The starting design was a nanobody set against a carrier domain-containing protein from Pseudonocardiaceae. It lay across a largely helical surface, which it met with its three CDR loops and part of its framework. Every structure and outcome described here was computed, and no binding was measured.

Target sequence: MTIAPSKSGLSTEQLVATLAELMTQGGFPTTARELNENLDALYDKWELDSLGHLDLMVALGNRFGVTITDADAEELKTPTATLHFLTTVLRVDS

Starting nanobody: EVQLVESGGGLVQAGESLRLSCAASGSIFGVPFMGWYRQPPGKQREGVAAILPGGRTYYAESVKGRFAISKANAKNTVYLQMNSLRPEDTAVYYCKVIGGLGIYWGQGTQVTVSS

This is the structural model for those sequences.
Amino acid sequence: MTIAPSKSGLSTEQLVATLAELMTQGGFPTTARELNENLDALYDKWELDSLGHLDLMVALGNRFGVTITDADAEELKTPTATLHFLTTVLRVDS
Amino acid sequence: EVQLVESGGGLVQAGESLRLSCAASGSIFGVPFMGWYRQPPGKQREGVAAILPGGRTYYAESVKGRFAISKANAKNTVYLQMNSLRPEDTAVYYCKVIGGLGIYWGQGTQVTVSS
């Protein structure tokens, strides 16, 4: 298997940075560093309510050109779960 | 660049209605998500209503049956019809749009409901 992240141009570090950017734009300020230190925390830590979480999922889907279904979103309750999903659908090695 | 302009806020008495509008201008086209948030005095901002991708609507439990969200695609405008207003609906209401590259907020419009 070749190096898939170099082929896509994305790294796990870039995914974390984008997640932090979109959370902040959505009104839930954070940084890539804070996310990396709290990857397993529920999004409640940043005070995302259910609509804020849906917003984040829509924004991620738009940014990366992927489909995030309601069923997917129900499993994506932490940065870790979200990054795992994104690395899987974009074929980015973590 | 995308700009969102809210209008329709104001001071009303409990039981009255208001209709908020949010007009999107700029280069974002075909935005699949448009929604309304509010920030009550001294509280964190909370989601109120949204039209999700695919056209499905979402409402906070506290506003179900009283508020209705709709959009006019030809005008890139989303509306929030707020009926049977209560003092606890007092807040700054913000429009939020999710486009292809980012998340955009309106400037906010004040809604004050007196008892």
């Amino acid at each position: 298997m070749t190096i898939a992240p170099s082929k896509s141009g994305l790294s796990t570090e870039q995914l974390v940075a984008t997640l932090a950017e979109l959370m902040t734009q959505g009104g839930f300020p954070t940084t890539a560093r804070e996310l990396n230190e709290n990857l397993d925390a529920l999004y409640d830590k940043w005070e995302l309510d259910s609509l804020g979480h849906l917003d984040l999922m829509v924004a991620l889907g738009n940014r990366f050109g992927v489909t995030i279904t309601d069923a997917d979103a129900e499993e994506l309750k932490t940065p870790t779960a979200t990054l795992h999903f994104l690395t899987t659908v974009l074929r980015v090695d973590s | 660049e995308v700009q969102l302009v809210e209008s329709g806020g104001g001071l009303v008495q409990a039981g009255e209605s208001l209709r908020l509008s949010c007009a999107a201008s700029g280069s974002i086209f075909g935005v699949p998500f448009m929604g309304w948030y509010r920030q009550p005095p001294g509280k964190q901002r909370e989601g109120v209503a949204a039209i999700l991708p695919g056209g499905r609507t979402y409402y906070a439990e506290s506003v179900k049956g009283r508020f209705a969200i709709s959009k006019a695609n030809a005008k890139n405008t989303v509306y929030l019809q707020m009926n049977s207003l209560r003092p606890e609906d007092t807040a700054v209401y913000y429009c939020k749009v999710i486009g292809g590259l980012g998340i955009y907020w309106g400037q906010g419009t004040q809604v004050t409901v007196s008892s």

Residues are numbered sequentially along each chain, without an antibody numbering scheme. The binder's F33 and I98 covered the target's D55 and V58, while its Y37 and K96 made a hydrogen bond and a salt bridge, respectively, to that aspartate. On the flanks, binder R56 paired with target D70, and binder I103 and W105 rested on target G26. Each variant was made from the best design so far, termed the reference, and compared with it.

The first substitution, I98P, replaced a CDR3 isoleucine that lay against target D55, V58 and A59. Predicted affinity was greatly reduced, and the starting design remained the reference. No reliable binding arrangement emerged. Proline offers less reach and constrains the backbone, so it may have disturbed both packing and loop shape.

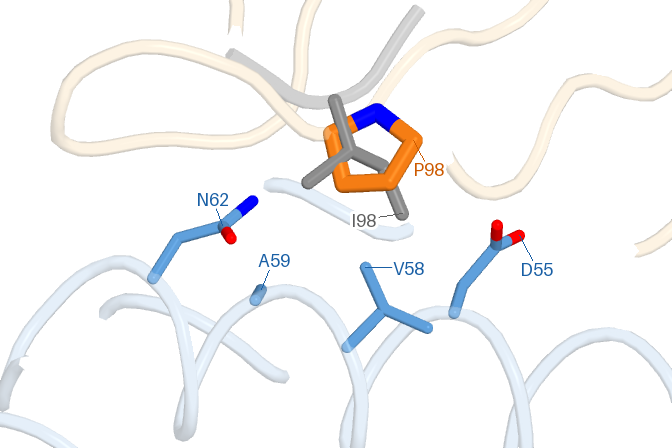
I98P beside target D55, V58, A59 and N62, with the old side chain gray, the new one orange and target residues blue. Dashes in these pictures mark polar contacts in a single prediction; the discussion ignores those that don't recur across predictions.

P53A and G100Q altered a CDR2 proline resting on target V58 and a CDR3 glycine grazing target N62 and R63. The pair was predicted to give a tighter binder and became part of the reference. A53 had no consistent contact and Q100 only brushed target N62, leaving the gain unexplained.

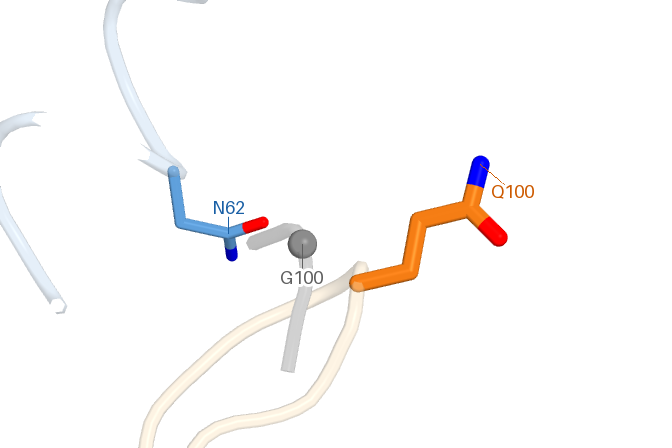
G100Q beside target N62.

F33R, Y58V, G102Y and I103L were introduced together. F33 had packed against target L51 and D55, Y58 against target S50, L51 and L54, and I103 against target Q25, G26 and A59, while G102 skimmed target Q25. The combination seemed to hurt predicted binding badly and was discarded. The complex could not be modelled with confidence. Placing a charge beside a leucine while removing two aromatic rings was plausibly costly, although no single cause was isolated.

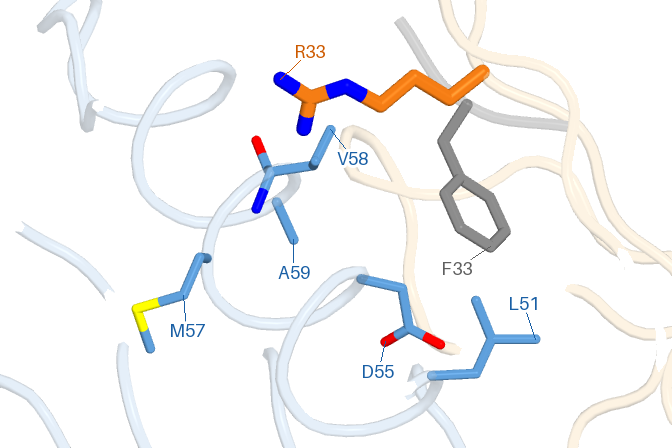
F33R, laid onto the earlier design's pose, with target L51, D55 and V58.

F33L alone exchanged the CDR1 ring that rested on target L51 and D55 for a smaller aliphatic group. Modelled engagement of the target intensified, and this variant became the reference. L33 packed against target L54, D55 and V58. Binder Y37 gained a hydrogen bond to the backbone of target L51 and packing on target D55, although Y58 lost contact with that leucine. The smaller side chain probably let the surfaces settle together while keeping the patch nonpolar.

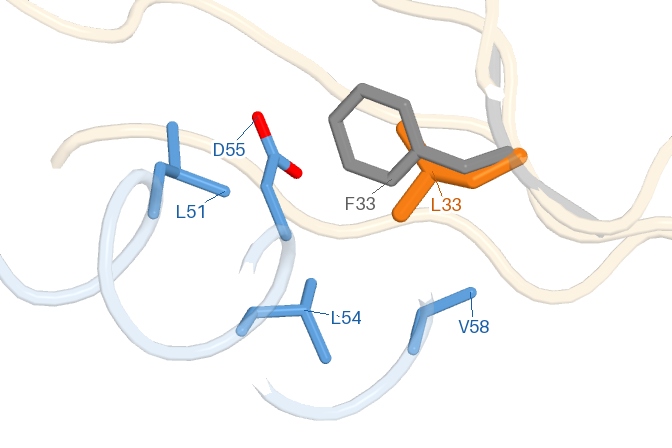
F33L among target L51, L54, D55 and V58.

R56V and I103G changed the arginine paired with target D70 and the isoleucine that covered target Q25, G26 and A59 and made a backbone hydrogen bond to Q25. Computed affinity fell sharply, and neither was kept. Both positions lost steady contact and the binder shifted, pulling L33 off target L54 and D55 while L52 met target L54. Releasing both flanks at once may have let it slide.

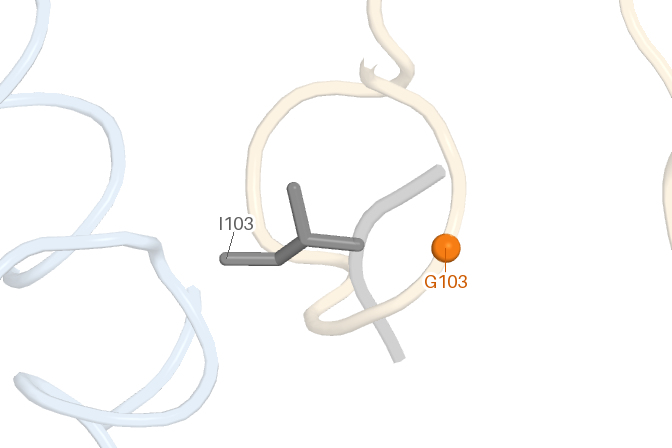
I103G, with the old binder laid onto the new pose and no target residue near enough to draw.

I103S put a small polar group in place of the same isoleucine over target Q25, G26 and A59. The binder was predicted to be neither tighter nor looser, so the reference stood. Serine touched only target Q25, and binder Y37 lost its bond to target L51. A large hydrophobic side chain thus appeared dispensable here, which cast suspicion on R56V, or on glycine's flexibility, in the preceding variant.

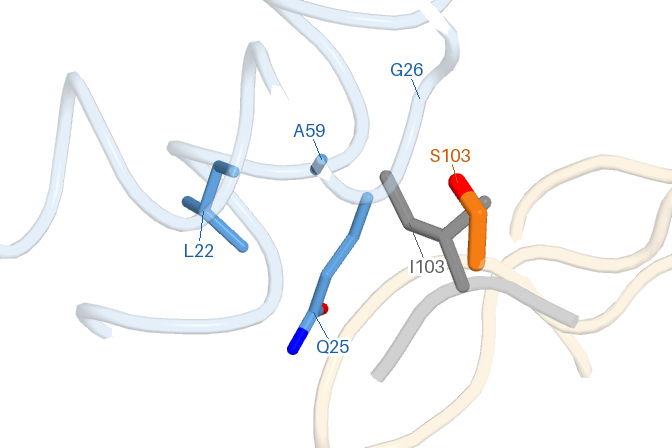
I103S near target L22, Q25, G26 and A59.

F29Y and P32L modified CDR1, where F29 had no regular contact and P32 leaned on target N62. The changes seemed to help predicted binding, and both were carried forward. Y29 remained uninvolved, whereas L32 reached target V58 as well as N62. Binder Q100 gained a backbone hydrogen bond to target N62, although G99 and I103 lost their backbone bonds and I98 left target A59. Added nonpolar cover of the valine was a likely benefit, but leucine was not tested alone.

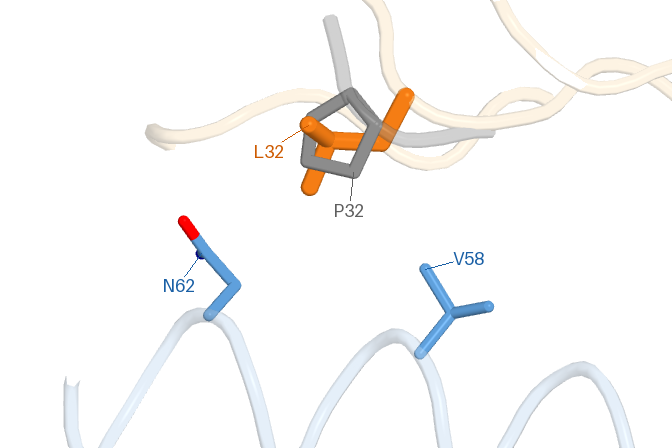
P32L beside target V58 and N62.

L52A and I103H replaced a leucine that grazed target V58 and the isoleucine now resting on target Q25 and G26. Modelled engagement waned, and the pair was dropped. A52 lost contact, H103 retained only target Q25, and binder K96 no longer packed on target G26. Since serine had been tolerated at 103, the cost may have come from histidine's shape or from shortening L52.

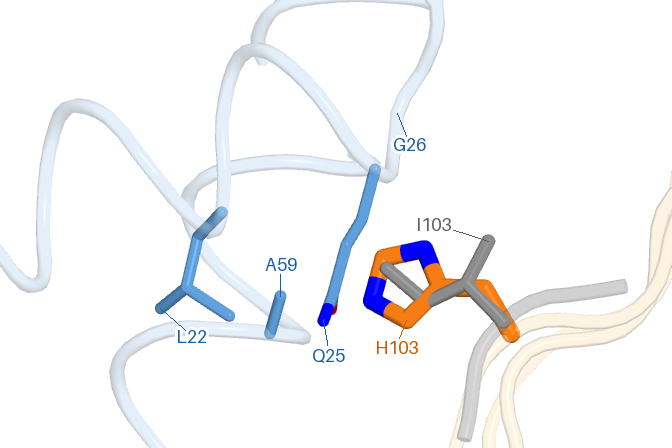
I103H near target L22, Q25, G26 and A59.

G99K added a long, charged side chain where glycine had only skimmed target N62. Predicted affinity was reduced, and glycine was retained. Lysine likewise only skimmed that residue, so the contacts offered no explanation. Strain in the loop or repulsion from target R63 was possible.

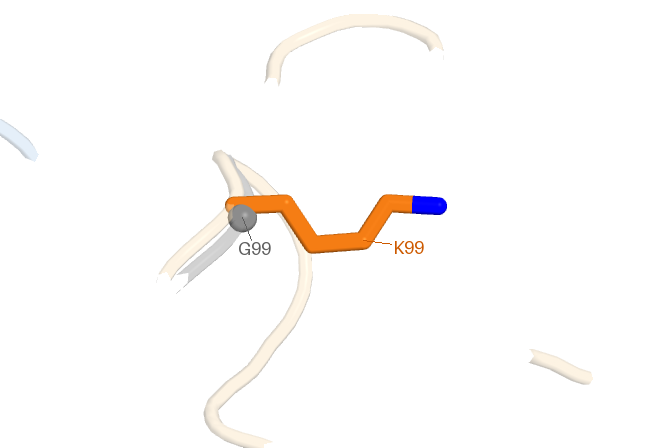
G99K, with no target residue near enough to draw.

I98L and Q100I altered the isoleucine on target D55 and V58 and the glutamine that both packed against and backbone-bonded to target N62. The result was predicted to be a far looser binder and was set aside. L98 moved from target D55 toward A59, I100 kept only the backbone bond, and K96 lost its packing on target G26. A new hydrogen bond from binder Y58 to target D70 did not compensate. Isoleucine's branching may have mattered at 98, as may glutamine's polarity at 100.

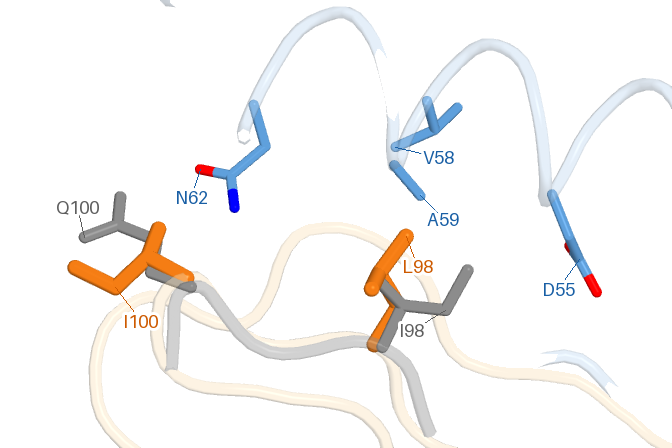
I98L and Q100I with target D55, V58, A59 and N62.

A53P and Q100G restored two starting residues, replacing an alanine without steady contact and the glutamine against target N62. The reversal seemed to hurt predicted binding and was not adopted. P53 made no consistent contact, while G100 kept the backbone bond but lost the packing. This suggested a contribution from the glutamine side chain, although an effect of proline on CDR2 could not be excluded.

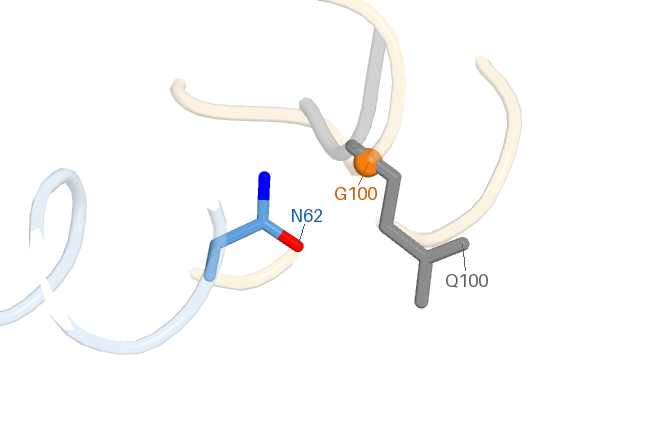
Q100G beside target N62.

L52F, Y59S, I98Y and G99Y came as a set. I98 had packed on target D55 and V58, whereas L52, Y59 and G99 lightly touched target V58, L51 and N62, respectively. Computed engagement waned severely, and the reference was unchanged. No dependable complex was obtained, perhaps because three new rings crowded the target helix.

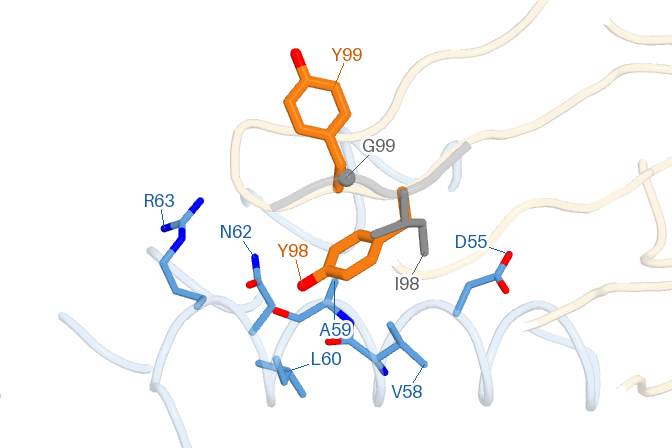
I98Y and G99Y, laid onto the earlier design's pose, with target D55, V58, A59 and N62.

L32F and A50G changed the leucine spanning target V58 and N62 and an alanine at the edge of target L51 and L54. Predicted affinity was much reduced, and both were discarded. F32 touched only target N62, G50 lost contact, and binder L33 left target D55. The backbone bond to target N62 passed from Q100 to G99. Poorer cover of the hydrophobic patch probably outweighed new packing by binder Y58 and I98.

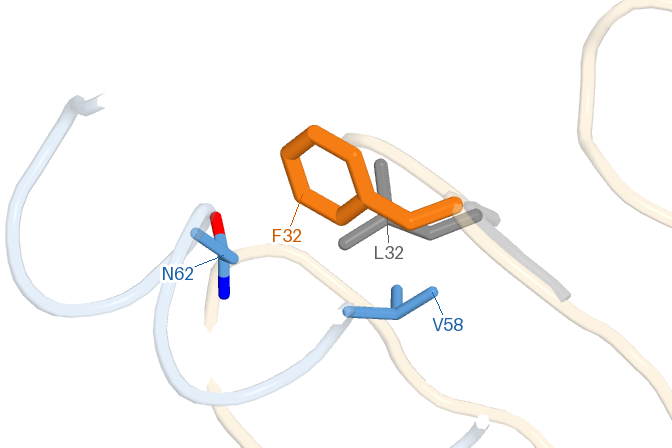
L32F beside target V58 and N62.

L32T, L33H, I98G and Q100N replaced the three aliphatic residues around target V58 and the glutamine on target N62. They were predicted to make a much looser binder and were not retained. T32 lost target V58, H33 lost target L54, G98 had no steady contact, and N100 only brushed target N62. Although G99 regained its backbone bond, the combined loss of nonpolar surface probably dominated.

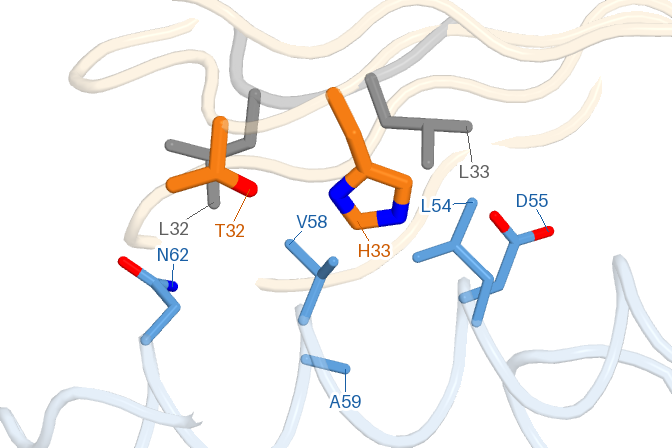
L33H and L32T with target L54, D55, V58, A59 and N62.

R56H, Y58R, I98N and I103L altered the binder's contacts with target D70, L54, D55 and V58, and Q25 and G26, respectively. The set seemed to hurt predicted binding, and the reference stood. H56 lost the salt bridge, R58 still lay on target L54, and L103 touched only target Q25. N98 exchanged packing for a hydrogen bond to target D55, from which binder L33 withdrew. That bond apparently could not repay the losses.

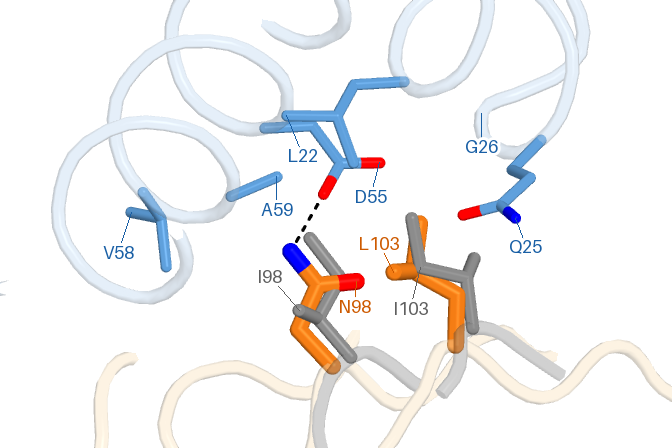
I103L and I98N with target Q25, G26, D55, V58 and A59.

A50T, G55D, Y58F and G99A were combined. Binder A50 had grazed target L51 and L54, G55 had no steady contact, Y58 lay on target L54, and G99 skimmed target N62. Modelled engagement intensified, and all four entered the reference. T50 and F58 both packed on target L54, A99 made a backbone hydrogen bond to target N62, and the binder's new D55 had no regular partner. Framework Q44 gained a hydrogen bond to target E47, while L33 left target L54 and I98 left target V58. Threonine's extra bulk may have suited the leucine, but credit could not be apportioned.

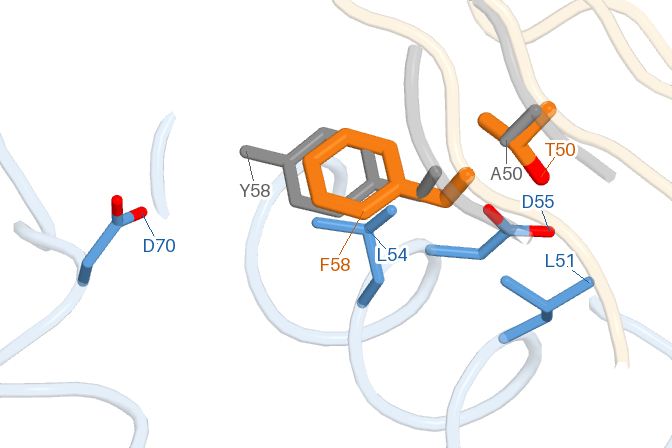
Y58F and A50T with target L51, L54, D55 and D70.

V31I enlarged a CDR1 residue that made no consistent contact. Predicted affinity was essentially unchanged, and valine was kept. I31 also stayed clear of the target, which probably explained the tolerance, although binder Q44 lost its bond to target E47.

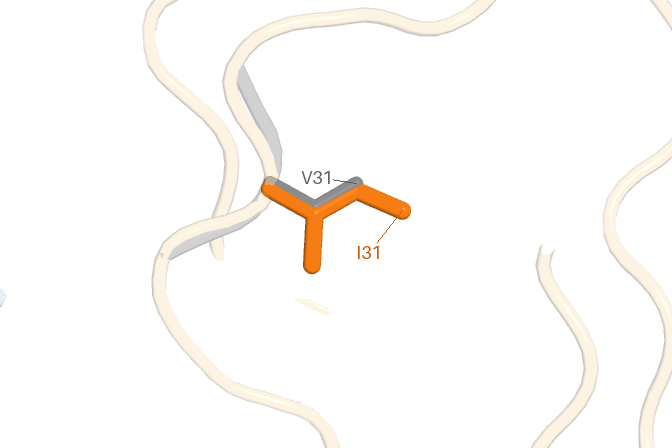
V31I, with no target residue near enough to draw.

The best design overall therefore carried F29Y, P32L, F33L, A50T, P53A, G55D, Y58F, G99A and G100Q. Its interface was modelled with confidence, and it was predicted to bind far better than the starting design.

Final nanobody: EVQLVESGGGLVQAGESLRLSCAASGSIYGVLLMGWYRQPPGKQREGVATILAGDRTFYAESVKGRFAISKANAKNTVYLQMNSLRPEDTAVYYCKVIAQLGIYWGQGTQVTVSS

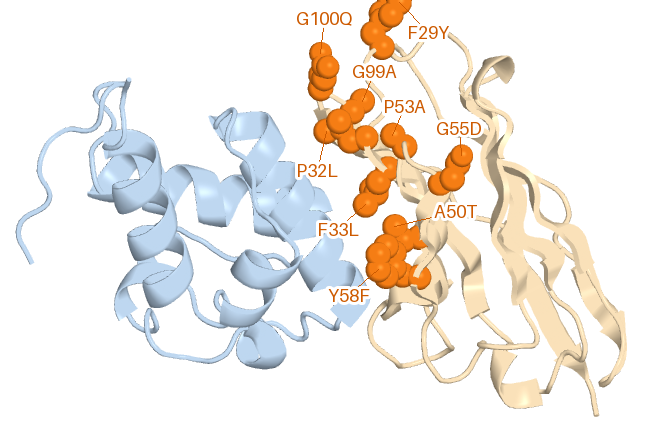
The final complex, with the target pale blue, the binder pale orange and side chains that differ from the start as orange spheres.

Taken together, the predictions favored medium-sized aliphatic side chains over the target helix bearing D55, V58 and A59: leucine at binder positions 32 and 33 and isoleucine at 98. Threonine at 50 and phenylalanine at 58 covered target L54, while alanine at 99 and glutamine at 100 offered backbone bonds to target N62. Around this core, the favored design kept Y37 and K96 as polar partners for target D55, R56 for target D70 and W105 against target Q25 and G26, although none of these was tested singly. Positions 31 and 103 tolerated isoleucine and serine, respectively. The predictions argued against proline at 98 and lysine at 99. Less directly, because the substitutions came in groups, they also disfavored removing R56, replacing I98 with other residues, and putting bulky rings or polar side chains in the aliphatic core.